The surface this binder covers is a stretch of beta sheet with an exposed edge strand, flanked by a helix and loops. It belongs to a bacterial oxidoreductase C-terminal domain-containing protein, and the binder is an antibody Fv.

Target sequence: AGLSTGHDRAVLRGDPATRSFSVVYLKQGRVIAIDCVNATKDYVQGRMIVTAGLQATPGQLADTRTPLKELLAS

Starting antibody: VH: EVQLVESGGGLVKPGGSLRLSCAASGFTLSFTLIHWVRQAPGKGLEWVSSIYVGGLLIYYADSVKGRFTISRDNSGNSLFLQMNSLRVEDTAVYYCARSEPVFRVSIDDDYSFNWGQGTLVTVSS VL: QSVLTQTPSASGTPGQRVTISCSGSRSNIGGYEIYWFQQFPGAAPQLLIYRNNNRPSGVPARFSGSKSDTSASLAISGLRSEDEAHYYCAAQEPNELVPVFGGGTKVTVL

In silico complex, binder last:
Amino acid sequence: AGLSTGHDRAVLRGDPATRSFSVVYLKQGRVIAIDCVNATKDYVQGRMIVTAGLQATPGQLADTRTPLKELLAS
Amino acid sequence: EVQLVESGGGLVKPGGSLRLSCAASGFTLSFTLIHWVRQAPGKGLEWVSSIYVGGLLIYYADSVKGRFTISRDNSGNSLFLQMNSLRVEDTAVYYCARSEPVFRVSIDDDYSFNWGQGTLVTVSS
Amino acid sequence: QSVLTQTPSASGTPGQRVTISCSGSRSNIGGYEIYWFQQFPGAAPQLLIYRNNNRPSGVPARFSGSKSDTSASLAISGLRSEDEAHYYCAAQEPNELVPVFGGGTKVTVL
């Protein structure tokens, strides 16, 4: 079980109908896990934001026009 | 404690139907990956079907497409495998299993893959 | 559907190292994540190794996994009588939900 069992919010990033999407899991605003289905860019960058413990809002994470790594600007 | 308990197996004639159930407890069902895996007597493991996050993604092995349907109840405590048009080659112990998705990246925690005890389905004239 | 090939059996005496191999019908499995399951007679399988070489909590360090471009291996060092079981590899591409199982290897402790 990754830390997904401790999450309080899940954010959809992309459209499941395309079979290419991500689900970002948050605990009190901190990214604790990400599921990446046919989403290679999000997989690579998601590892970075999970490792960093990124603080982000659901709105920031849901916007597919913003690559995940760009949210790491402090 | 994570528990998965299969039920609904039995003897059925070719062309018949059975509905298998998997009662789950001890974990949060909303974002787990659930599988049905079968094992014919004396044979190896064969993946049958999987369901992700309440049905966002559902997959079937080619050998069962159009005949089997995986589903869950509204509460999310139980999962089902509806098996129609059964064939002799469907004879197997059917396991329900829960895992973390392969495509998940998380900070830490052990990866888990939990299996039920299995339920026997025999398809015979 | 890809087929994973395992030899049907392997054996050793207590204390020895036993290696079980798992190869794809294609020569290259480098893009796949490999999992290993242990199954005792009459029991459900249990996860032994995930993502090529990681041990879940509670799995002894004498079990180790490795992978090359063409095959994956499970090694059991310091073989014990309680290791007598069937061992299954499974492969899954990171972006797919559909796992494929190998045929299994029965390990006998002599």
């Amino acid at each position: 079980a990754g830390l997904s069992t401790g999450h309080d919010r899940a954010v959809l990033r992309g459209d499941p109908a395309t079979r290419s999407f991500s689900v970002v899991y948050l605990k009190q605003g901190r990214v604790i896990a990400i599921d990446c289905v046919n989403a290679t860019k999000d997989y690579v960058q998601g590892r970075m934001i999970v490792t960093a413990g990124l603080q982000a809002t659901p709105g920031q994470l849901a916007d597919t026009r913003t690559p995940l790594k760009e949210l790491l600007a402090s | 404690e994570v528990q998965l308990v299969e039920s609904g197996g039995g003897l059925v004639k070719p062309g018949g139907s059975l509905r298998l159930s998997c009662a789950a407890s001890g974990f949060t069902l909303s974002f787990t990956l659930i599988h049905w895996v079968r094992q014919a007597p004396g044979k190896g493991l064969e993946w049958v079907s999987s369901i992700y996050v309440g049905g966002l993604l559902i997959y079937y092995a080619d050998s069962v497409k159009g005949r089997f349907t995986i589903s869950r109840d509204n509460s999310g405590n139980s999962l089902f495998l509806q098996m129609n048009s059964l064939r002799v080659e469907d004879t197997a112990v059917y396991y329900c299993a829960r895992s973390e998705p392969v495509f998940r990246v998380s900070i830490d925690d052990d990866y888990s893959f939990n299996w039920g005890q299995g339920t026997l389905v025999t398809v015979s004239s | 559907q890809s087929v994973l090939t395992q030899t049907p059996s392997a054996s050793g005496t207590p204390g020895q190292r036993v290696t079980i191999s798992c190869s794809g019908s294609r020569s290259n499995i480098g893009g796949y994540e490999i999992y290993w399951f242990q199954q005792f007679p009459g029991a459900a399988p249990q996860l032994l190794i995930y993502r090529n070489n990681n041990r879940p909590s509670g799995v002894p360090a004498r079990f180790s996994g490795s992978k090359s471009d063409t095959s994956a291996s499970l090694a059991i060092s310091g073989l014990r009588s309680e290791d007598e079981a069937h061992y299954y590899c499974a492969a899954q591409e990171p972006n797919e939900l559909v796992p494929v199982f190998g045929g299994g290897t029965k390990v006998t402790v002599l």

All structures and binding changes here are computational predictions, not observations. Antibody residues carry H: (heavy chain) or L: (light chain), target residues have no prefix, and numbering is sequential along each chain. Each mutant is built from and compared with the baseline, the best design so far.

We begin with H:P101A, in CDR-H3, where the proline only grazes Asp35. The mutant is expected to be a weaker binder. It cannot be placed reliably on the target, so any explanation is tentative, but alanine may offer too little bulk here.

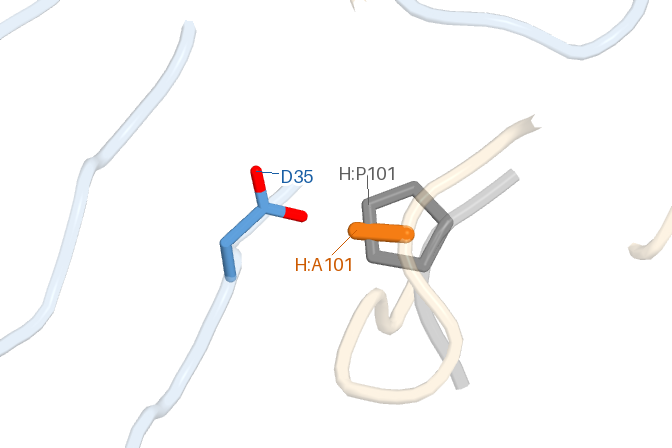
H:P101A beside Asp35, with the old side chain in gray, the new one in orange and target residues in blue. Each close-up shows one of several predicted models, with close polar atoms joined by dashes; some don't hold up in repeat predictions, and the text doesn't count them.

H:S106Y enlarges a CDR-H3 serine that rests against Ala33. This is expected to reduce affinity. Tyrosine keeps that contact and also reaches Gly2, but its ring may be awkward to accommodate so close to the strand.

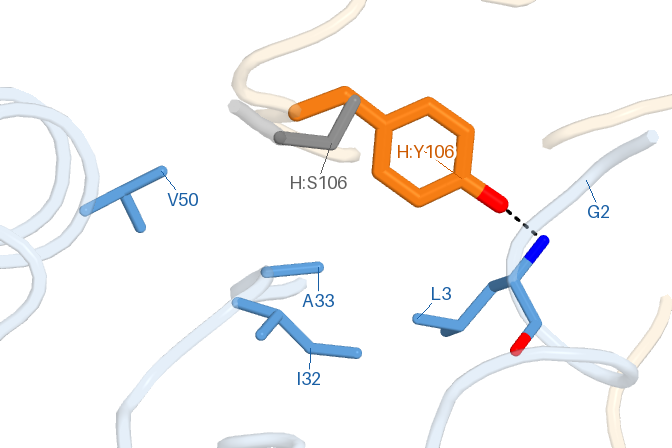
H:S106Y with Gly2, Ile32 and Ala33 nearby.

H:F103Q replaces a CDR-H3 phenylalanine that lies across Asp35, Cys36 and Val37 and hydrogen bonds with Cys36, backbone to backbone. The replacement is expected to enhance affinity and joins the baseline. Glutamine preserves the backbone bond and touches Cys36 and the helix residue Tyr43. A flexible, polar side chain may suit this spot between strand and helix better than a rigid ring.

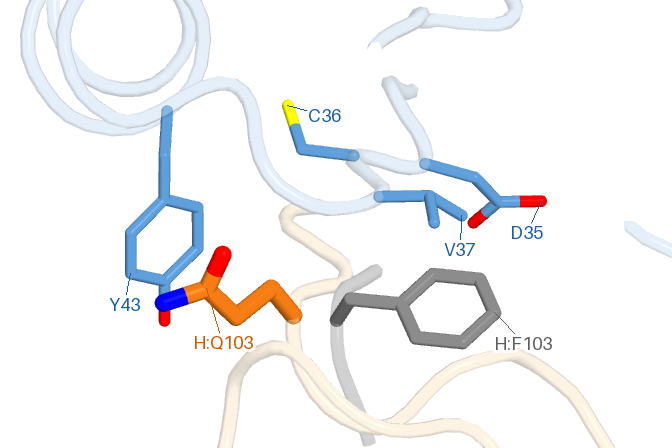
H:F103Q among Asp35, Cys36, Val37 and Tyr43.

H:Q103V then puts valine where glutamine meets Cys36 and Tyr43. A much weaker binder is expected. The antibody shifts, and valine touches Asp35 and Cys36 without the backbone bond or the Tyr43 contact. Its short, branched side chain probably cannot span the gap to the helix.

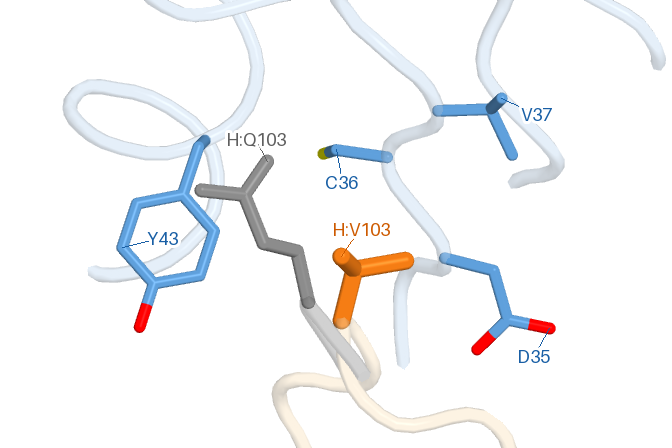
H:Q103V among Asp35, Cys36, Val37 and Tyr43.

H:P101I revisits the proline, which in the current baseline leans on Asp35. This mutant is expected to be a stronger binder and becomes the baseline. Isoleucine contacts both Asp35 and Cys36, while L:Asn95 gains a hydrogen bond to Asn38. Taken with the alanine result, this suggests that a larger nonpolar side chain fills useful space against the strand.

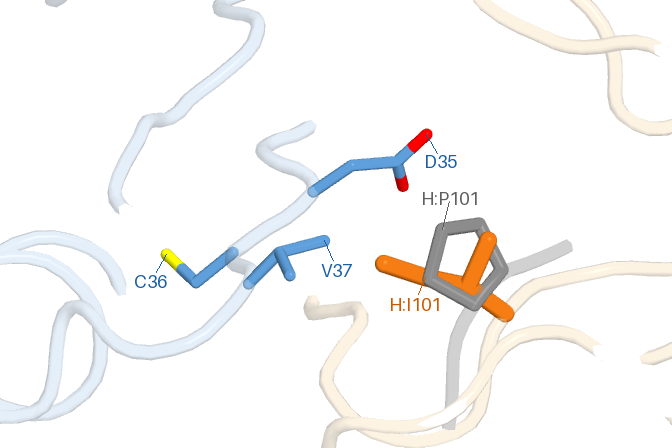
H:P101I next to Asp35, Cys36 and Val37.

H:S106G removes the serine side chain lying against Ala33. It is expected to reduce affinity sharply, and no dependable bound structure emerges. Glycine may make the loop too floppy. Since tyrosine also fares poorly, the position seems to prefer a side chain that is small but present.

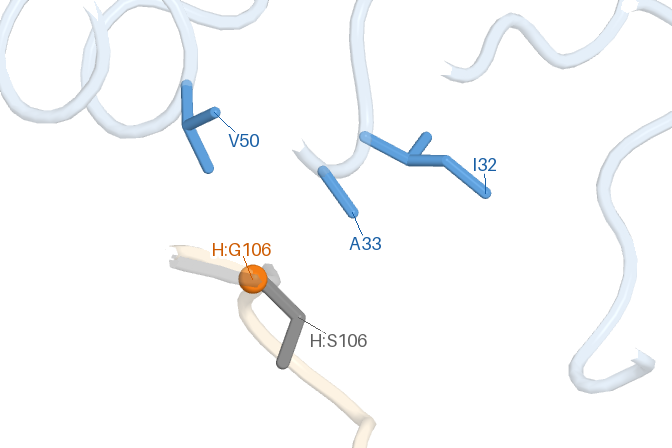
H:S106G near Ile32, Ala33 and Val50.

In H:G26R+H:V102S+H:R104G, the original glycine and valine have no lasting target contact, while H:Arg104 forms a salt bridge with Asp35. The combination is expected to be a far weaker binder, and its position on the target is uncertain. Losing the charge pair is a plausible cause, though the replacements cannot be judged separately.

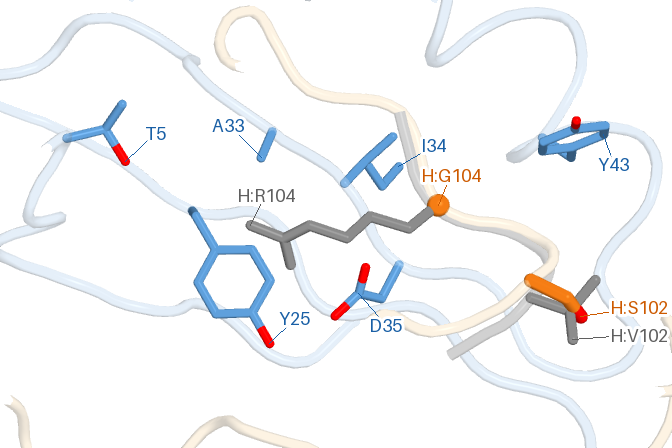
H:V102S+H:R104G with target residues including Tyr25, Ile34 and Asp35.

Over in CDR-H1, H:F31L swaps out a ring that touches Ala10 and Val23. Affinity is expected to stay about the same, so phenylalanine remains. Leucine contacts His7 instead, and H:Tyr52 gains contacts as H:Tyr59 lets go of Arg19. These changes may roughly cancel.

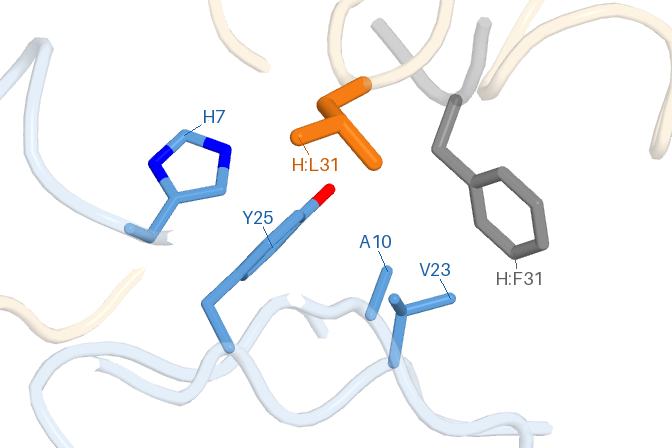
H:F31L with His7, Ala10, Val23 and Tyr25.

L:N95D alters a CDR-L3 asparagine that nestles against Asn38 and hydrogen bonds to its side chain and backbone. The change is expected to reduce affinity. Aspartate still touches Asn38, but the hydrogen bonds disappear. The likely reason is that asparagine's amide can donate hydrogen bonds, whereas the similarly shaped carboxylate only accepts them.

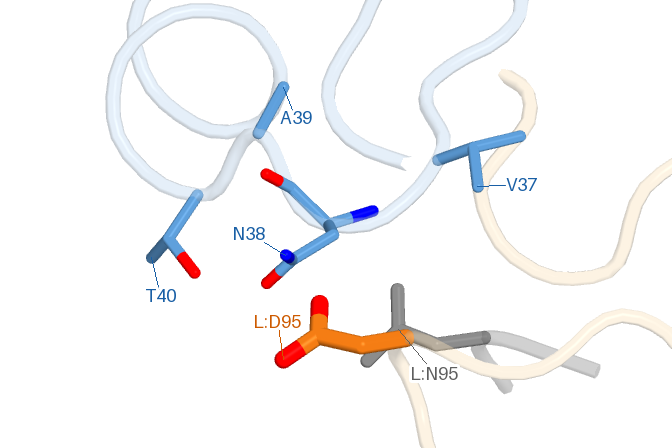
L:N95D beside Val37, Asn38, Ala39 and Thr40.

H:G26K adds a positive charge at a CDR-H1 position with no persistent target contact. Little change in affinity is expected, and the baseline keeps glycine. Lysine does not engage the target either, which probably explains the indifference.

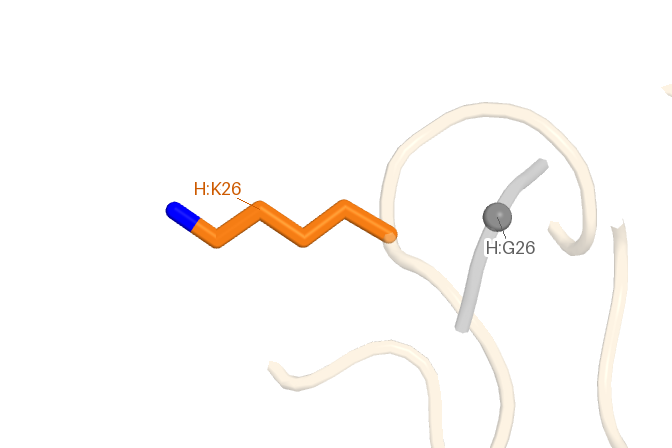
H:G26K, with the old binder overlaid on the new pose and no target residue close enough to draw.

H:G26I+H:R98S+H:Q103L changes that glycine, an arginine that just brushes Ser4, and the glutamine against Cys36 and Tyr43. The result is expected to be a weaker binder. Neither H:Ile26 nor H:Ser98 holds a target contact, and leucine reproduces glutamine's contacts, backbone bond included. H:Leu57 loses touch with Pro16, but the contacts do not clearly explain the decline.

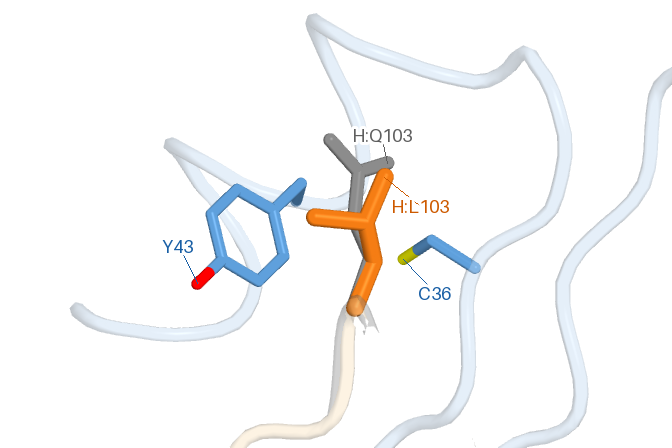
H:Q103L alongside Cys36 and Tyr43.

H:G54A+H:G55A+H:V105I adds a little carbon at each site. The CDR-H2 glycines make no steady contact, while H:Val105 pairs with the backbone of Ile34 and sits among Ile34, Tyr43, Arg47 and Val50. Together the replacements are expected to enhance affinity, and all enter the baseline. In a shifted pose, H:Ala54 touches Val23, H:Ala55 meets Pro16 and Phe21, and isoleucine adds Gly46 to valine's contacts. Snugger nonpolar packing is the likely benefit, though no single replacement can claim it.

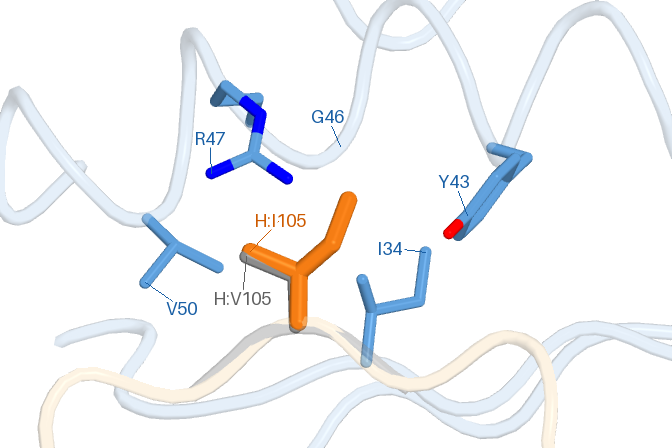
H:V105I among Ile34, Tyr43, Gly46, Arg47 and Val50.

H:R104F exchanges the arginine that lies against Asp35 and pairs with its charge. This mutant is expected to be a much weaker binder. Its bound arrangement is unresolved, but phenylalanine cannot form a salt bridge. Because arginine alone changes here, the case that its charge matters grows stronger.

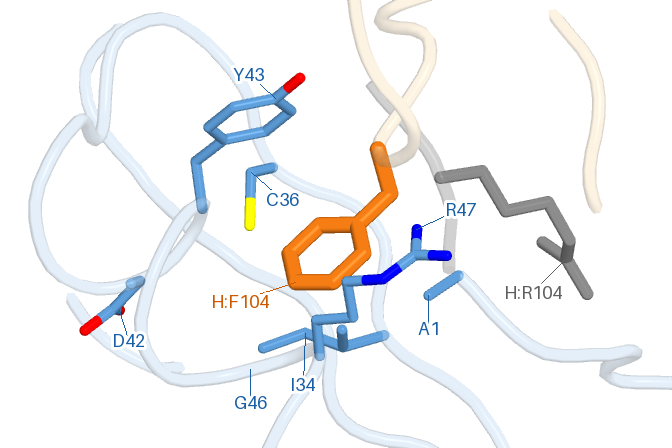
H:R104F with target residues including Ile34, Cys36 and Tyr43.

H:A55P+H:Q103F+H:I105V puts proline at the alanine touching Pro16 and Phe21, and restores the starting residues at two positions that bridge strand and helix. The set is expected to reduce affinity greatly. Proline and phenylalanine keep their predecessors' contacts, but valine loses Gly46, and H:Tyr52 loses its Val23 contact and its hydrogen bond to Asp35. Those losses may contribute, although new contacts form elsewhere and the size of the drop is not fully explained.

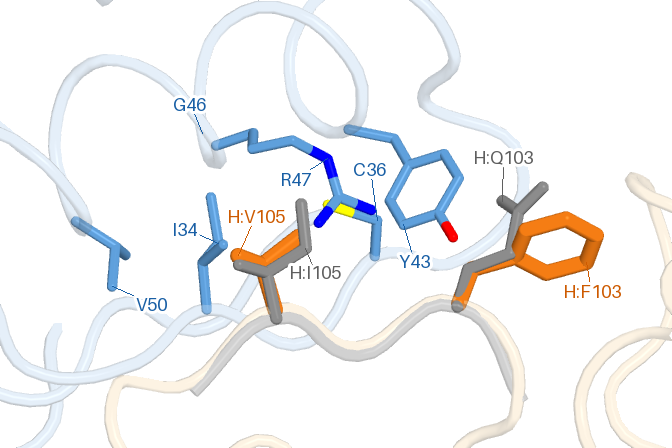
H:Q103F+H:I105V with target residues including Ile34, Cys36, Tyr43 and Gly46.

H:S30D replaces a CDR-H1 serine that hydrogen bonds to His7. The mutant is expected to bind about as well as the baseline, so serine stays. The His7 bond gives way to a backbone hydrogen bond with Tyr25, apparently an even trade.

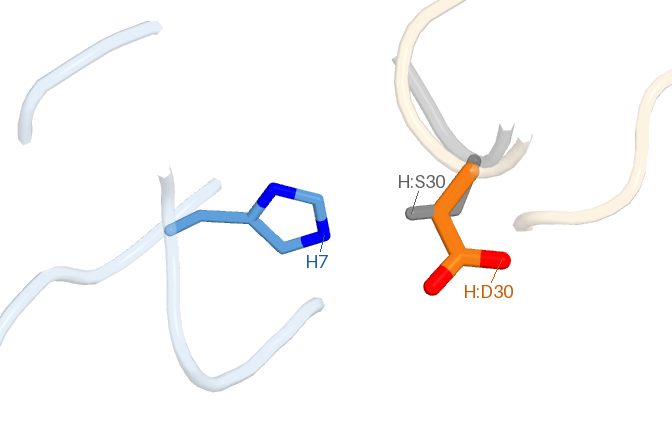
H:S30D next to His7.

The best design overall carries H:G54A+H:G55A+H:P101I+H:F103Q+H:V105I. Its interface is modelled with confidence, and it is expected to be a much stronger binder than the starting antibody.

Final antibody: VH: EVQLVESGGGLVKPGGSLRLSCAASGFTLSFTLIHWVRQAPGKGLEWVSSIYVAALLIYYADSVKGRFTISRDNSGNSLFLQMNSLRVEDTAVYYCARSEIVQRISIDDDYSFNWGQGTLVTVSS VL: QSVLTQTPSASGTPGQRVTISCSGSRSNIGGYEIYWFQQFPGAAPQLLIYRNNNRPSGVPARFSGSKSDTSASLAISGLRSEDEAHYYCAAQEPNELVPVFGGGTKVTVL

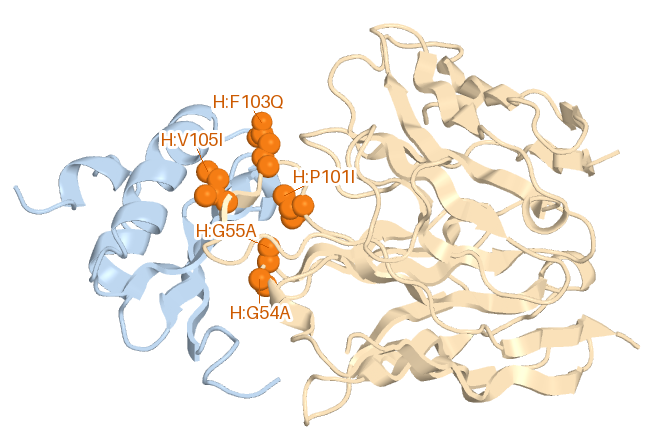
The final complex, with the target in pale blue, the binder in pale orange and side chains that differ from the start as orange spheres.

The predictions favor a CDR-H3 that runs along the target's edge strand, with H:Gln103, H:Ile105 and H:Ile107 making backbone hydrogen bonds to Cys36, Ile34 and Ile32. Within that loop they prefer nonpolar bulk at H:101, glutamine reaching Tyr43 at H:103, arginine facing Asp35 at H:104, and a small serine at H:106. Isoleucine against the helix at H:105 is favored as a package with alanines at H:54 and H:55, which cover the hydrophobic patch of Pro16, Phe21 and Val23. H:Tyr52 adds hydrogen bonds to Tyr25 and Asp35, and L:95 does better with an amide for Asn38 than with an acid.

The single replacements in CDR-H1 make little predicted difference. The changes to avoid are those that disturb CDR-H3: alanine at H:101, valine at H:103, loss of the charge at H:104, and either glycine or a large ring at H:106.